# Binding an actinomycete 2Fe-2S protein with an antibody Fv

The starting design is an antibody Fv whose placement on its target, a 2Fe-2S iron-sulfur cluster-binding protein from Actinomycetes, cannot be modelled with confidence. All structures and changes in binding described here are predicted rather than measured.

Target sequence: MGFGEVADGGFEVVLARSAHTVTVTPGESILDALEARGVDAPWMCRSGICGTCETAVIEGDPDHRDNVLSDAERAAGRSIMLCVSRSLSGRLVLDL

Starting design: VH: EVQLVESGGGLVQPGGSLRLSCAASGFTLSRHAMSWVRQAPGKGLEWVSVIGIGGRTYYADSVKGRFTISRHNSKNTLYLQMNSLRAEDTAVYYCARKGHMTDVWGQGTTVTVSS VL: DIVMTQSPSFLSASVGDRVTITCRASQGIEDDVAWYQQKPGKAPKLLIYAASLNGSGVPSRFSGSGSGTEFTLTISSLQPEDFATYYCQQLDISNGATFGQGTKLEIK

The two are predicted to dock like this:
């Protein structure tokens, strides 16, 4: 059964300010992947409730898992909580 | 260097209004969630408000409906509009950018609400 | 809003002492707690985030622990510069991002 057309897995994050690309694996958050590469990103909680990790999305479709954004903001896809949210697209371009 | 500087505090009568400013330097204010925290004389810290990068705002119940947080991106400045001021709003008001690496806080600006 | 109750409100201790300050949340908040130090006339300074992780440049004598509803800040060996007021904060902005009332730590 596991048909691979829509993979539940990793995705790429492009850091617009540095032009670096970071792969986010299925078992880690965007925040975890950035920290593993020595990229300093804002955060205070890791639970999606404080808003400190909110980051602008330049391109791509976030998979929102936060408790901060409104429904309209989630639908617009213009920001993302790095600590909990993922991607519906194969890559995201973030203002980092 | 990263810096926040509050201004606009002063003496105001109950029922009055005041607008606080928080000028940011060394970083782009609109790329971060920004907050106000206050401290009444001899008392503890009290969270007041936060604005997210998309412009969504949250307020403490004690100020909801009376205070408005906002920002002006080209001026790199955060604001707190305070209306219907009460004696219990007397405090030093700090603006802050939170972060696990380094908190950035201003020096505070003093608001005194008294007859 | 989630209420954060600190104890003690006041603590007198000597240089070299080990001190513990506690903070209790009115409901479960996982590890969404920060601790701050504030000296008179100064803005607060972050000590601990995520209940147990030290902020940048914070000495290792400061440590945080706890989860759920009970949280502690421990200073393992007090130094002269540690006499200050300490605050916990729960970080959920939908529930008031509330501070504890503070603990003033003075020299004995």
């Amino acid at each position: 059964m596991g048909f691979g057309e829509v993979a539940d897995g990793g995705f790429e994050v492009v850091l617009a300010r540095s032009a670096h690309t970071v792969t986010v694996t299925p078992g880690e958050s965007i925040l975890d992947a950035l920290e593993a590469r020595g990229v300093d990103a804002p955060w205070m909680c890791r639970s999606g409730i404080c808003g400190t990790c909110e980051t602008a999305v330049i391109e791509g479709d976030p998979d929102h898992r936060d408790n901060v954004l409104s429904d309209a903001e989630r639908a617009a896809g213009r920001s993302i909580m790095l600590c909990v949210s993922r991607s519906l697209s194969g890559r995201l371009v973030l203002d980092l | 260097e990263v810096q926040l500087v509050e201004s606009g505090g002063g003496l105001v009568q109950p029922g009055g209004s005041l607008r606080l400013s928080c000028a940011a330097s060394g970083f782009t204010l609109s790329r971060h969630a920004m907050s106000w925290v206050r401290q009444a004389p001899g008392k503890g810290l009290e969270w007041v408000s936060v604005i997210g990068i998309g412009g969504r705002t949250y307020y403490a119940d004690s100020v909801k409906g009376r205070f408005t947080i906002s920002r002006h991106n080209s001026k790199n400045t955060l604001y707190l509009q305070m209306n219907s001021l009460r004696a219990e709003d007397t405090a030093v008001y700090y603006c802050a950018r939170k972060g696990h690496m380094t908190d950035v806080w201003g020096q505070g600006t003093t608001v005194t609400v008294s007859s | 809003d989630i209420v954060m109750t600190q104890s003690p409100s006041f603590l007198s201790a000597s240089v070299g002492d080990r001190v513990t300050i506690t903070c209790r949340a009115s409901q479960g908040i996982e590890d969404d707690v920060a601790w701050y130090q504030q000296k008179p006339g100064k803005a607060p300074k972050l000590l601990i985030y995520a209940a147990s992780l030290n902020g940048s440049g914070v000495p290792s004598r400061f440590s945080g622990s706890g989860s759920g509803t009970e949280f502690t800040l421990t200073i393992s060996s007090l130094q002269p510069e540690d006499f200050a007021t300490y605050y916990c904060q729960q970080l959920d902005i939908s529930n008031g991002a509330t501070f504890g009332q503070g603990t003033k730590l003075e020299i004995k």

HC and LC mark the binder's heavy and light chains, numbered sequentially along each chain rather than by an antibody convention. Each candidate is made from, and compared with, the best design so far, called the working design.

## 1. HC Gly99 to Ala

Between the starting design and the variant with HC Gly99 to Ala, the better predicted binder is the starting design. The edit adds a methyl group in CDR-H3, but neither version settles reliably on the target, so no contact explains the decline. Glycine stays.

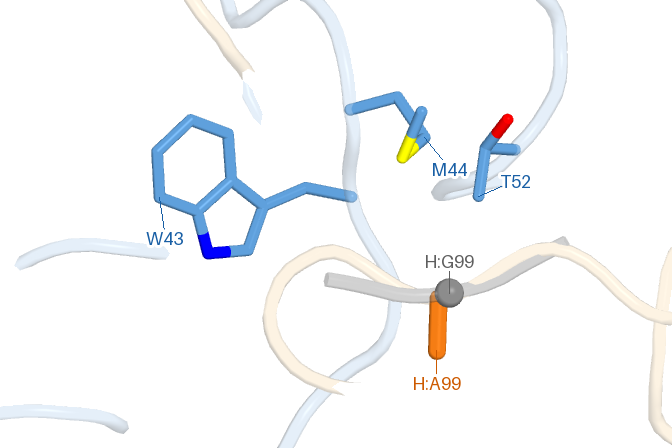
HC Gly99 to Ala with target Trp43, Met44 and Thr52, showing the old side chain in gray, the new in orange and the target's residues in blue. Dashes in these pictures mark polar contacts in a single prediction; the text goes by what most predictions agree on, which may be fewer bonds.

## 2. HC Ile53 to Val

Versus the working design, HC Ile53 to Val is predicted to bind far better. The Fv now takes a defined position, with this CDR-H2 valine lying against target Glu54 and Ala56 and making a backbone hydrogen bond to Glu54. Valine keeps isoleucine's branching but is a carbon shorter, which may let the loop approach the target's strand. The variant becomes the working design.

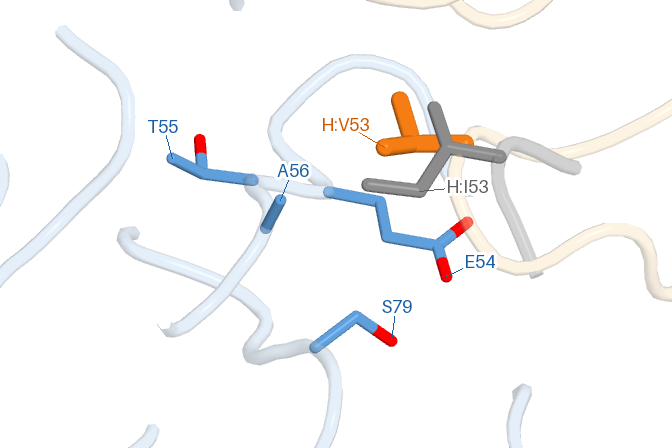
HC Ile53 to Val with target Glu54, Thr55 and Ala56.

## 3. HC Ala33 to Leu and HC Gly52 to Arg

With HC Ala33 to Leu and HC Gly52 to Arg, predicted binding comes out stronger. In CDR-H1, leucine rests on target Gly51 and Thr52, which alanine only grazes. In CDR-H2, glycine hardly reaches target Glu54, whereas arginine lies along Glu54 and Val68 and forms salt bridges with Glu54 and Glu73.

Better filling and complementary charge plausibly outweigh the contacts that HC Arg56, HC Tyr58 and LC Ile93 lose with target Val68. Both edits are carried forward, their separate shares unknown.

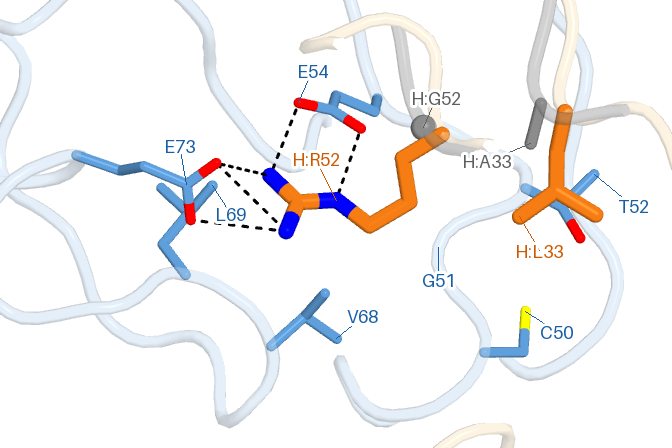
HC Ala33 to Leu and HC Gly52 to Arg with target Gly51, Thr52, Glu54, Val68 and Glu73.

## 4. HC Arg31 to Tyr and HC Arg52 to Tyr

The mutant combining HC Arg31 to Tyr with HC Arg52 to Tyr looks, in prediction, like a large step backward. In CDR-H1, tyrosine keeps contact with target Arg17 and removes a close pairing of like charges, but forfeits the salt bridge to target Asp95. HC Tyr52 retains only target Val68, and LC Ile93 leaves target Cys50. Lost charge pairing at either site could be responsible, and both arginines stay.

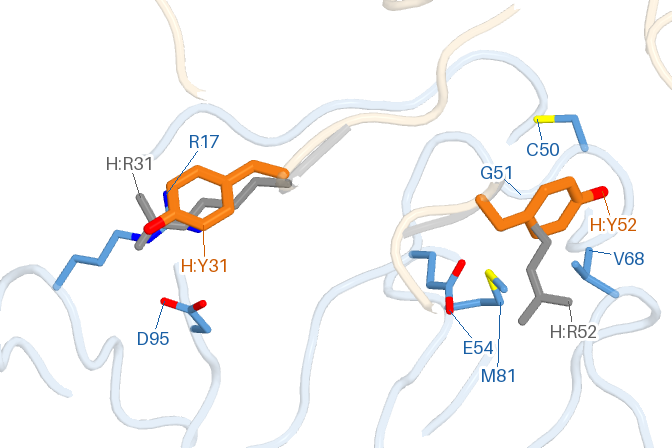
HC Arg31 to Tyr and HC Arg52 to Tyr with target Arg17, Glu54, Val68 and Asp95.

## 5. HC Val53 to Phe and LC Ala50 to Leu

Against the target, HC Val53 to Phe with LC Ala50 to Leu makes for a worse predicted binder. Phenylalanine touches target Glu54 and Ala56 but lacks valine's backbone hydrogen bond. In CDR-L2, leucine meets target Trp43, Cys45 and Arg46, where alanine only brushes Trp43 and Met44.

Meanwhile HC Arg52 no longer lies against target Glu54, nor LC Tyr49 against target Met44. The added bulk may displace useful neighbours, and neither edit is kept.

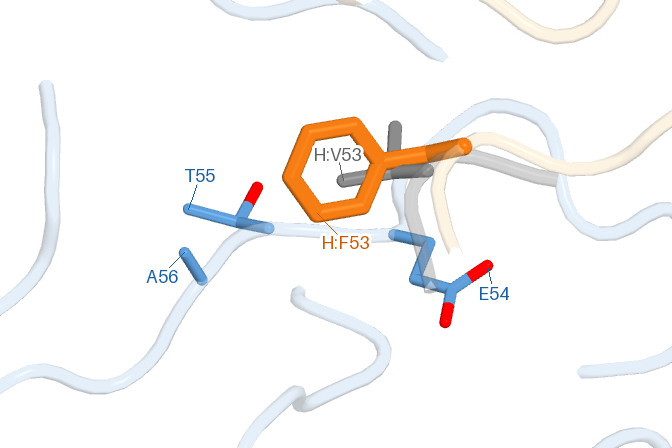
HC Val53 to Phe with target Glu54, Thr55 and Ala56.

## 6. HC Leu33 to Ser and LC Asp32 to Phe

Set beside the variant with HC Leu33 to Ser and LC Asp32 to Phe, the working design is by far the better predicted binder. Its leucine covers target Gly51 and Thr52, while its CDR-L1 aspartate hydrogen-bonds to target Ser47 and touches Ile49. The variant has no dependable placement at all. Lost nonpolar contact, crowding by the ring or both may be the cause, and the pair is dropped.

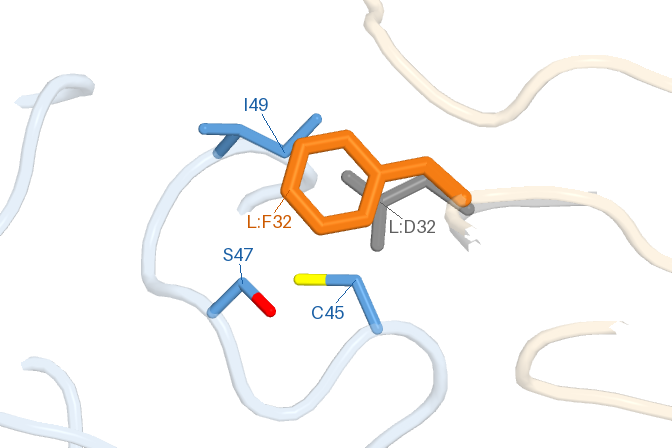
LC Asp32 to Phe with target Cys45, Ser47 and Ile49.

## 7. HC Arg52 to Phe

Relative to the working design, HC Arg52 to Phe is expected to bind far worse. The ring contacts target Gly51, Glu54, Val68 and Met81, but cannot form arginine's salt bridges. Elsewhere, HC Arg56 gains target Ser70 and LC Leu53 gains target Trp43, while HC His100 loses its hydrogen bond to the Trp43 backbone. Broad contact appears to be a poor substitute for positive charge here, and arginine remains.

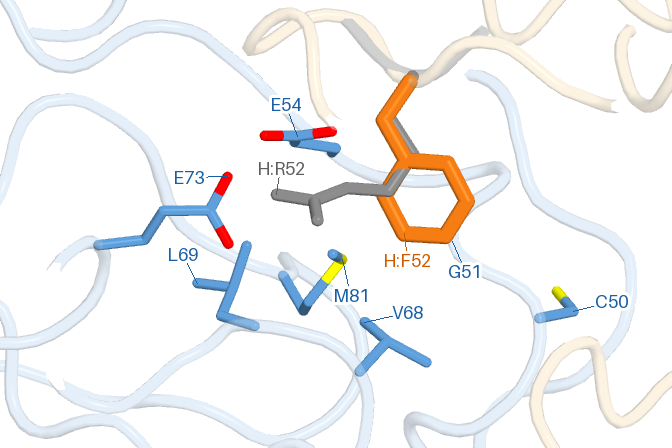
HC Arg52 to Phe with target Gly51, Glu54, Val68, Glu73 and Met81.

## 8. HC Arg52 to Gln

With HC Arg52 to Gln, computed binding comes out much weaker. Glutamine, shorter and neutral, only skims target Gly51, Glu54, Val68 and Met81. HC His100 trades its bond to the target's Trp43 backbone for one to Asp40, and LC Ile93 loses target Cys50. Polarity alone seems insufficient without arginine's reach and charge, so the edit is discarded.

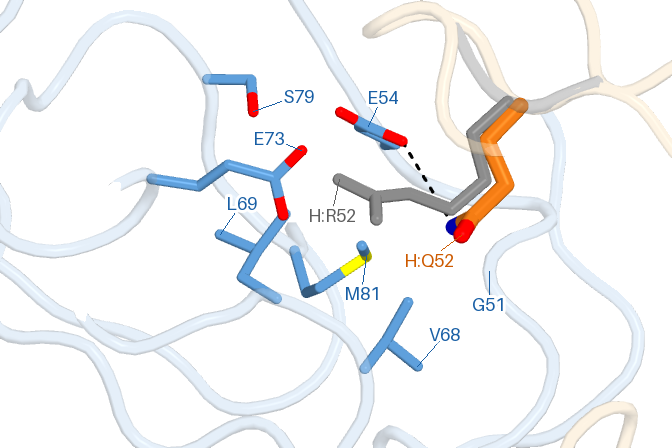
HC Arg52 to Gln with target Gly51, Glu54, Val68, Glu73 and Met81.

## 9. HC Gly54 to Ser and HC Lys98 to Glu

The mutant with HC Gly54 to Ser and HC Lys98 to Glu looks about level with the working design in predicted binding. Serine exchanges glycine's backbone hydrogen bond to target Glu54 for a bond to Glu73. In CDR-H3, glutamate rests on target Met44, where lysine makes only glancing contact with Met44 and Thr52. LC Leu46 and LC Leu91 pick up target Met44 and Cys45, respectively. Gains and losses may cancel, and the working design stands.

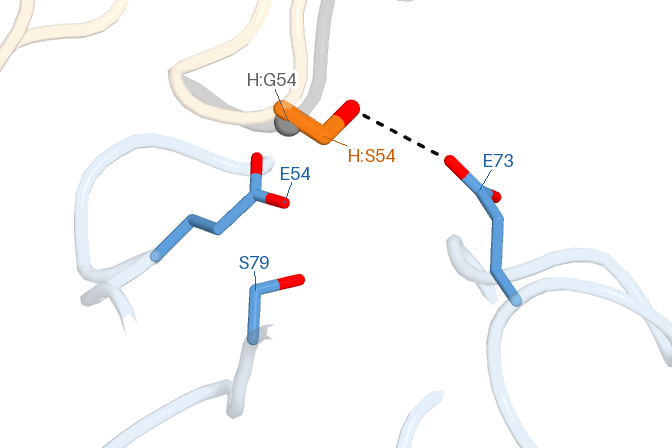
HC Gly54 to Ser with target Glu54, Glu73 and Ser79.

## 10. HC Val53 to Leu and LC Asp92 to Glu

HC Val53 to Leu with LC Asp92 to Glu makes for a poorer predicted binder. In CDR-L3, either acid lies against target Ile49. Leucine touches target Glu54 and Thr55, but the backbone hydrogen bonds from HC positions 53 and 54 to Glu54 disappear. Together with the isoleucine and phenylalanine variants, this suggests little room beyond valine, although the LC edit may contribute. Neither is retained.

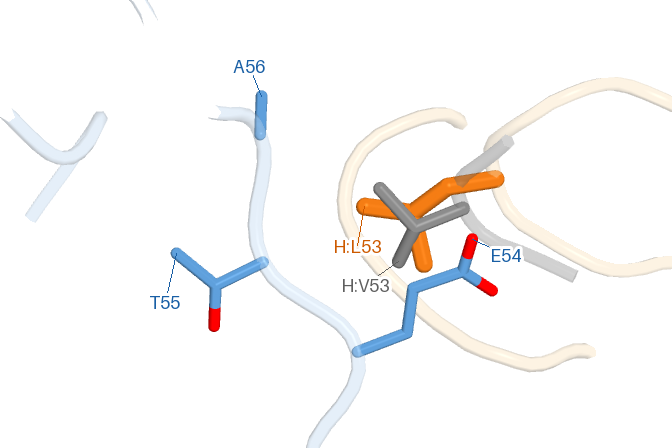
HC Val53 to Leu with target Glu54, Thr55 and Ala56.

## 11. LC Asp92 to Phe and LC Ala97 to Tyr

Of the working design and the variant with LC Asp92 to Phe and LC Ala97 to Tyr, the better predicted binder is the variant. Phenylalanine gives target Ile49 a nonpolar partner in place of an acid. Tyrosine, also in CDR-L3, hydrogen-bonds to the backbone of target Cys50, where alanine has no lasting contact. Either could underlie the gain.

LC Leu53 also gains target Trp43, and LC Ile93 regains target Val68. HC His100 switches from the target's Trp43 backbone to Asp40, and LC Asp32 loses its bond to target Ser47. Both edits enter the working design.

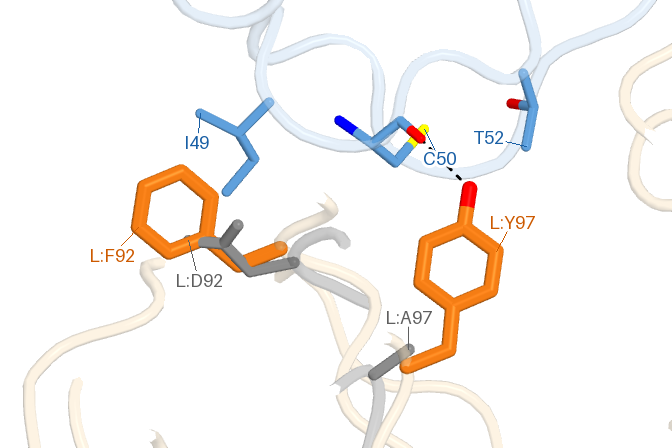
LC Asp92 to Phe and LC Ala97 to Tyr with target Ile49, Cys50 and Thr52.

## 12. LC Leu91 to Trp

Versus the working design, LC Leu91 to Trp is predicted to bind worse. Tryptophan preserves this CDR-L3 position's contact with target Met44 and adds Cys50, while HC His100 leaves target Asp40 to hydrogen-bond with Trp43. These contacts do not explain the decline. Leucine is kept.

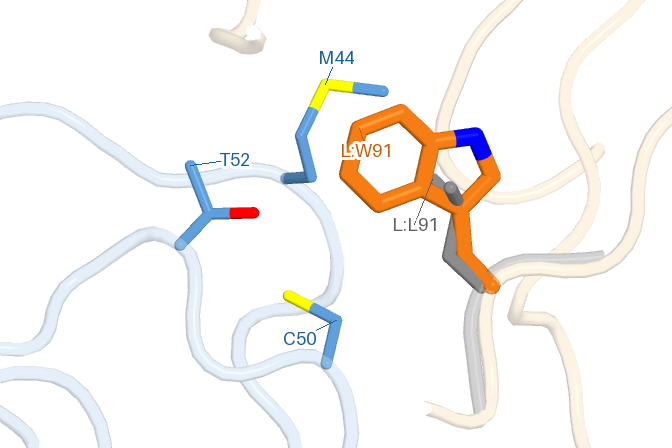
LC Leu91 to Trp with target Met44, Cys50 and Thr52.

## 13. LC Asp32 to Ala

With LC Asp32 to Ala, modelled binding comes out stronger. Aspartate, by now without its hydrogen bond, lies against target Cys45 and Ile49; alanine keeps only Ile49. Its neighbours move in, LC Glu30 onto target Ser47 and LC Asp31 onto target Cys45, and HC His100 swaps target Asp40 for Trp43. Removing an unpaired charge and some bulk probably lets CDR-L1 sit closer, consistent with the poor showing of the phenylalanine-containing variant. Alanine is carried forward.

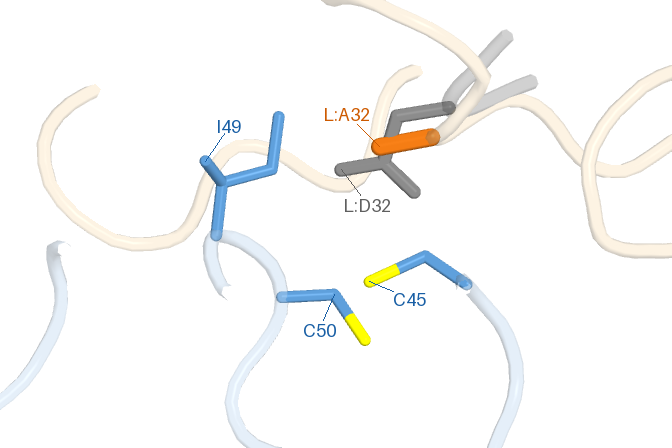
LC Asp32 to Ala with target Cys45, Ile49 and Cys50.

## 14. HC Gly54 to Pro

The HC Gly54 to Pro mutant looks like a step backward in predicted binding. Proline touches target Glu54 but has no amide hydrogen with which to keep glycine's hydrogen bond. HC Val53 loses its own bond to that residue, and HC Arg52 and HC Arg31 lose close contact with target Glu54 and Asp95, respectively. Since serine is tolerated in candidate 9, the likely problem is proline's constrained backbone, which offers no replacement bond. Glycine stays.

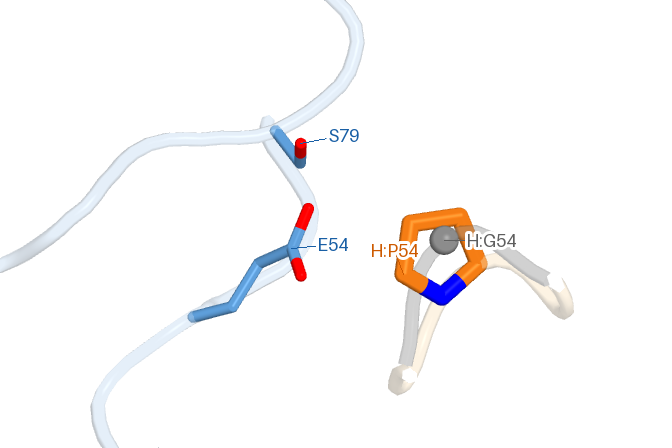
HC Gly54 to Pro with target Glu54 and Ser79.

## 15. HC Arg52 to Ile and LC Asp31 to Tyr

HC Arg52 to Ile with LC Asp31 to Tyr makes for a far worse predicted binder. Isoleucine touches target Glu54 but gives up Val68 and the salt bridges. In CDR-L1, aspartate contacts target Cys45 and hydrogen-bonds to Ser47 and the Arg46 backbone, whereas tyrosine finds no steady partner. HC Arg56 gains target Ser70, and HC His100 returns from target Trp43 to Asp40. The other replacements of HC Arg52 suggest that its loss could suffice, leaving the tyrosine's cost uncertain. Neither edit is kept.

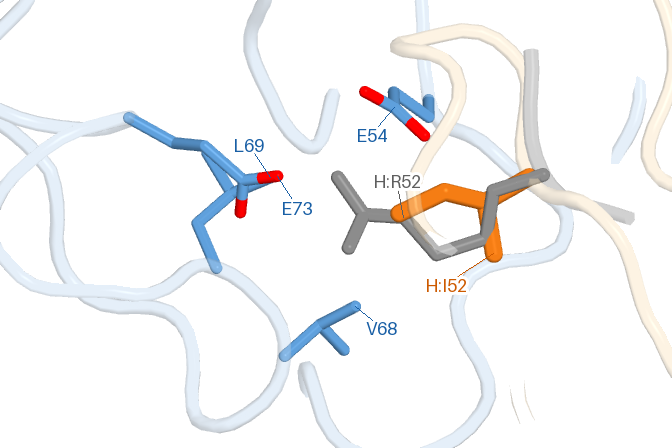
HC Arg52 to Ile with target Glu54, Val68, Leu69 and Glu73.

## What the target wants from a binder

The best design is candidate 13, which has a confidently modelled interface and is predicted to bind far better than the start. It carries HC Leu33, Arg52 and Val53, and LC Ala32, Phe92 and Tyr97.

Final design: VH: EVQLVESGGGLVQPGGSLRLSCAASGFTLSRHLMSWVRQAPGKGLEWVSVIRVGGRTYYADSVKGRFTISRHNSKNTLYLQMNSLRAEDTAVYYCARKGHMTDVWGQGTTVTVSS VL: DIVMTQSPSFLSASVGDRVTITCRASQGIEDAVAWYQQKPGKAPKLLIYAASLNGSGVPSRFSGSGSGTEFTLTISSLQPEDFATYYCQQLFISNGYTFGQGTKLEIK

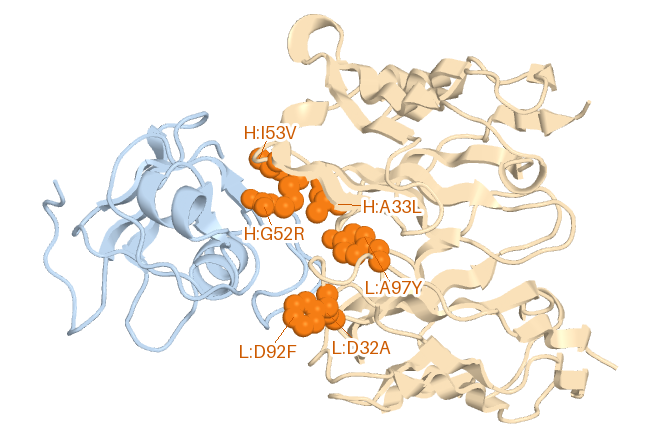
The whole final complex, with the target in pale blue, the binder in pale orange and side chains that differ from the start as orange spheres.

The predictions most clearly favor a long, positive side chain at HC 52, facing target Glu54 and Glu73. Beside it they favor compact valine at HC 53 and a backbone able to hydrogen-bond to target Glu54. With less direct support, they favor leucine at HC 33 over target Gly51 and Thr52, and arginine at HC 31 beside target Asp95.

Along the target loop from Trp43 to Cys50, they favor a small neutral residue at LC 32 and, as a pair, phenylalanine at LC 92 against Ile49 and tyrosine at LC 97 bonding to the Cys50 backbone. HC His100 and LC Asp31 supply further hydrogen bonds, while LC Leu46, Tyr49 and Leu91 surround target Met44.

The predictions disfavor neutral residues at HC 52, anything tried that is larger than valine at HC 53, proline at HC 54 and tryptophan at LC 91. Added bulk appears useful only where it preserves the existing salt bridges and close backbone fit.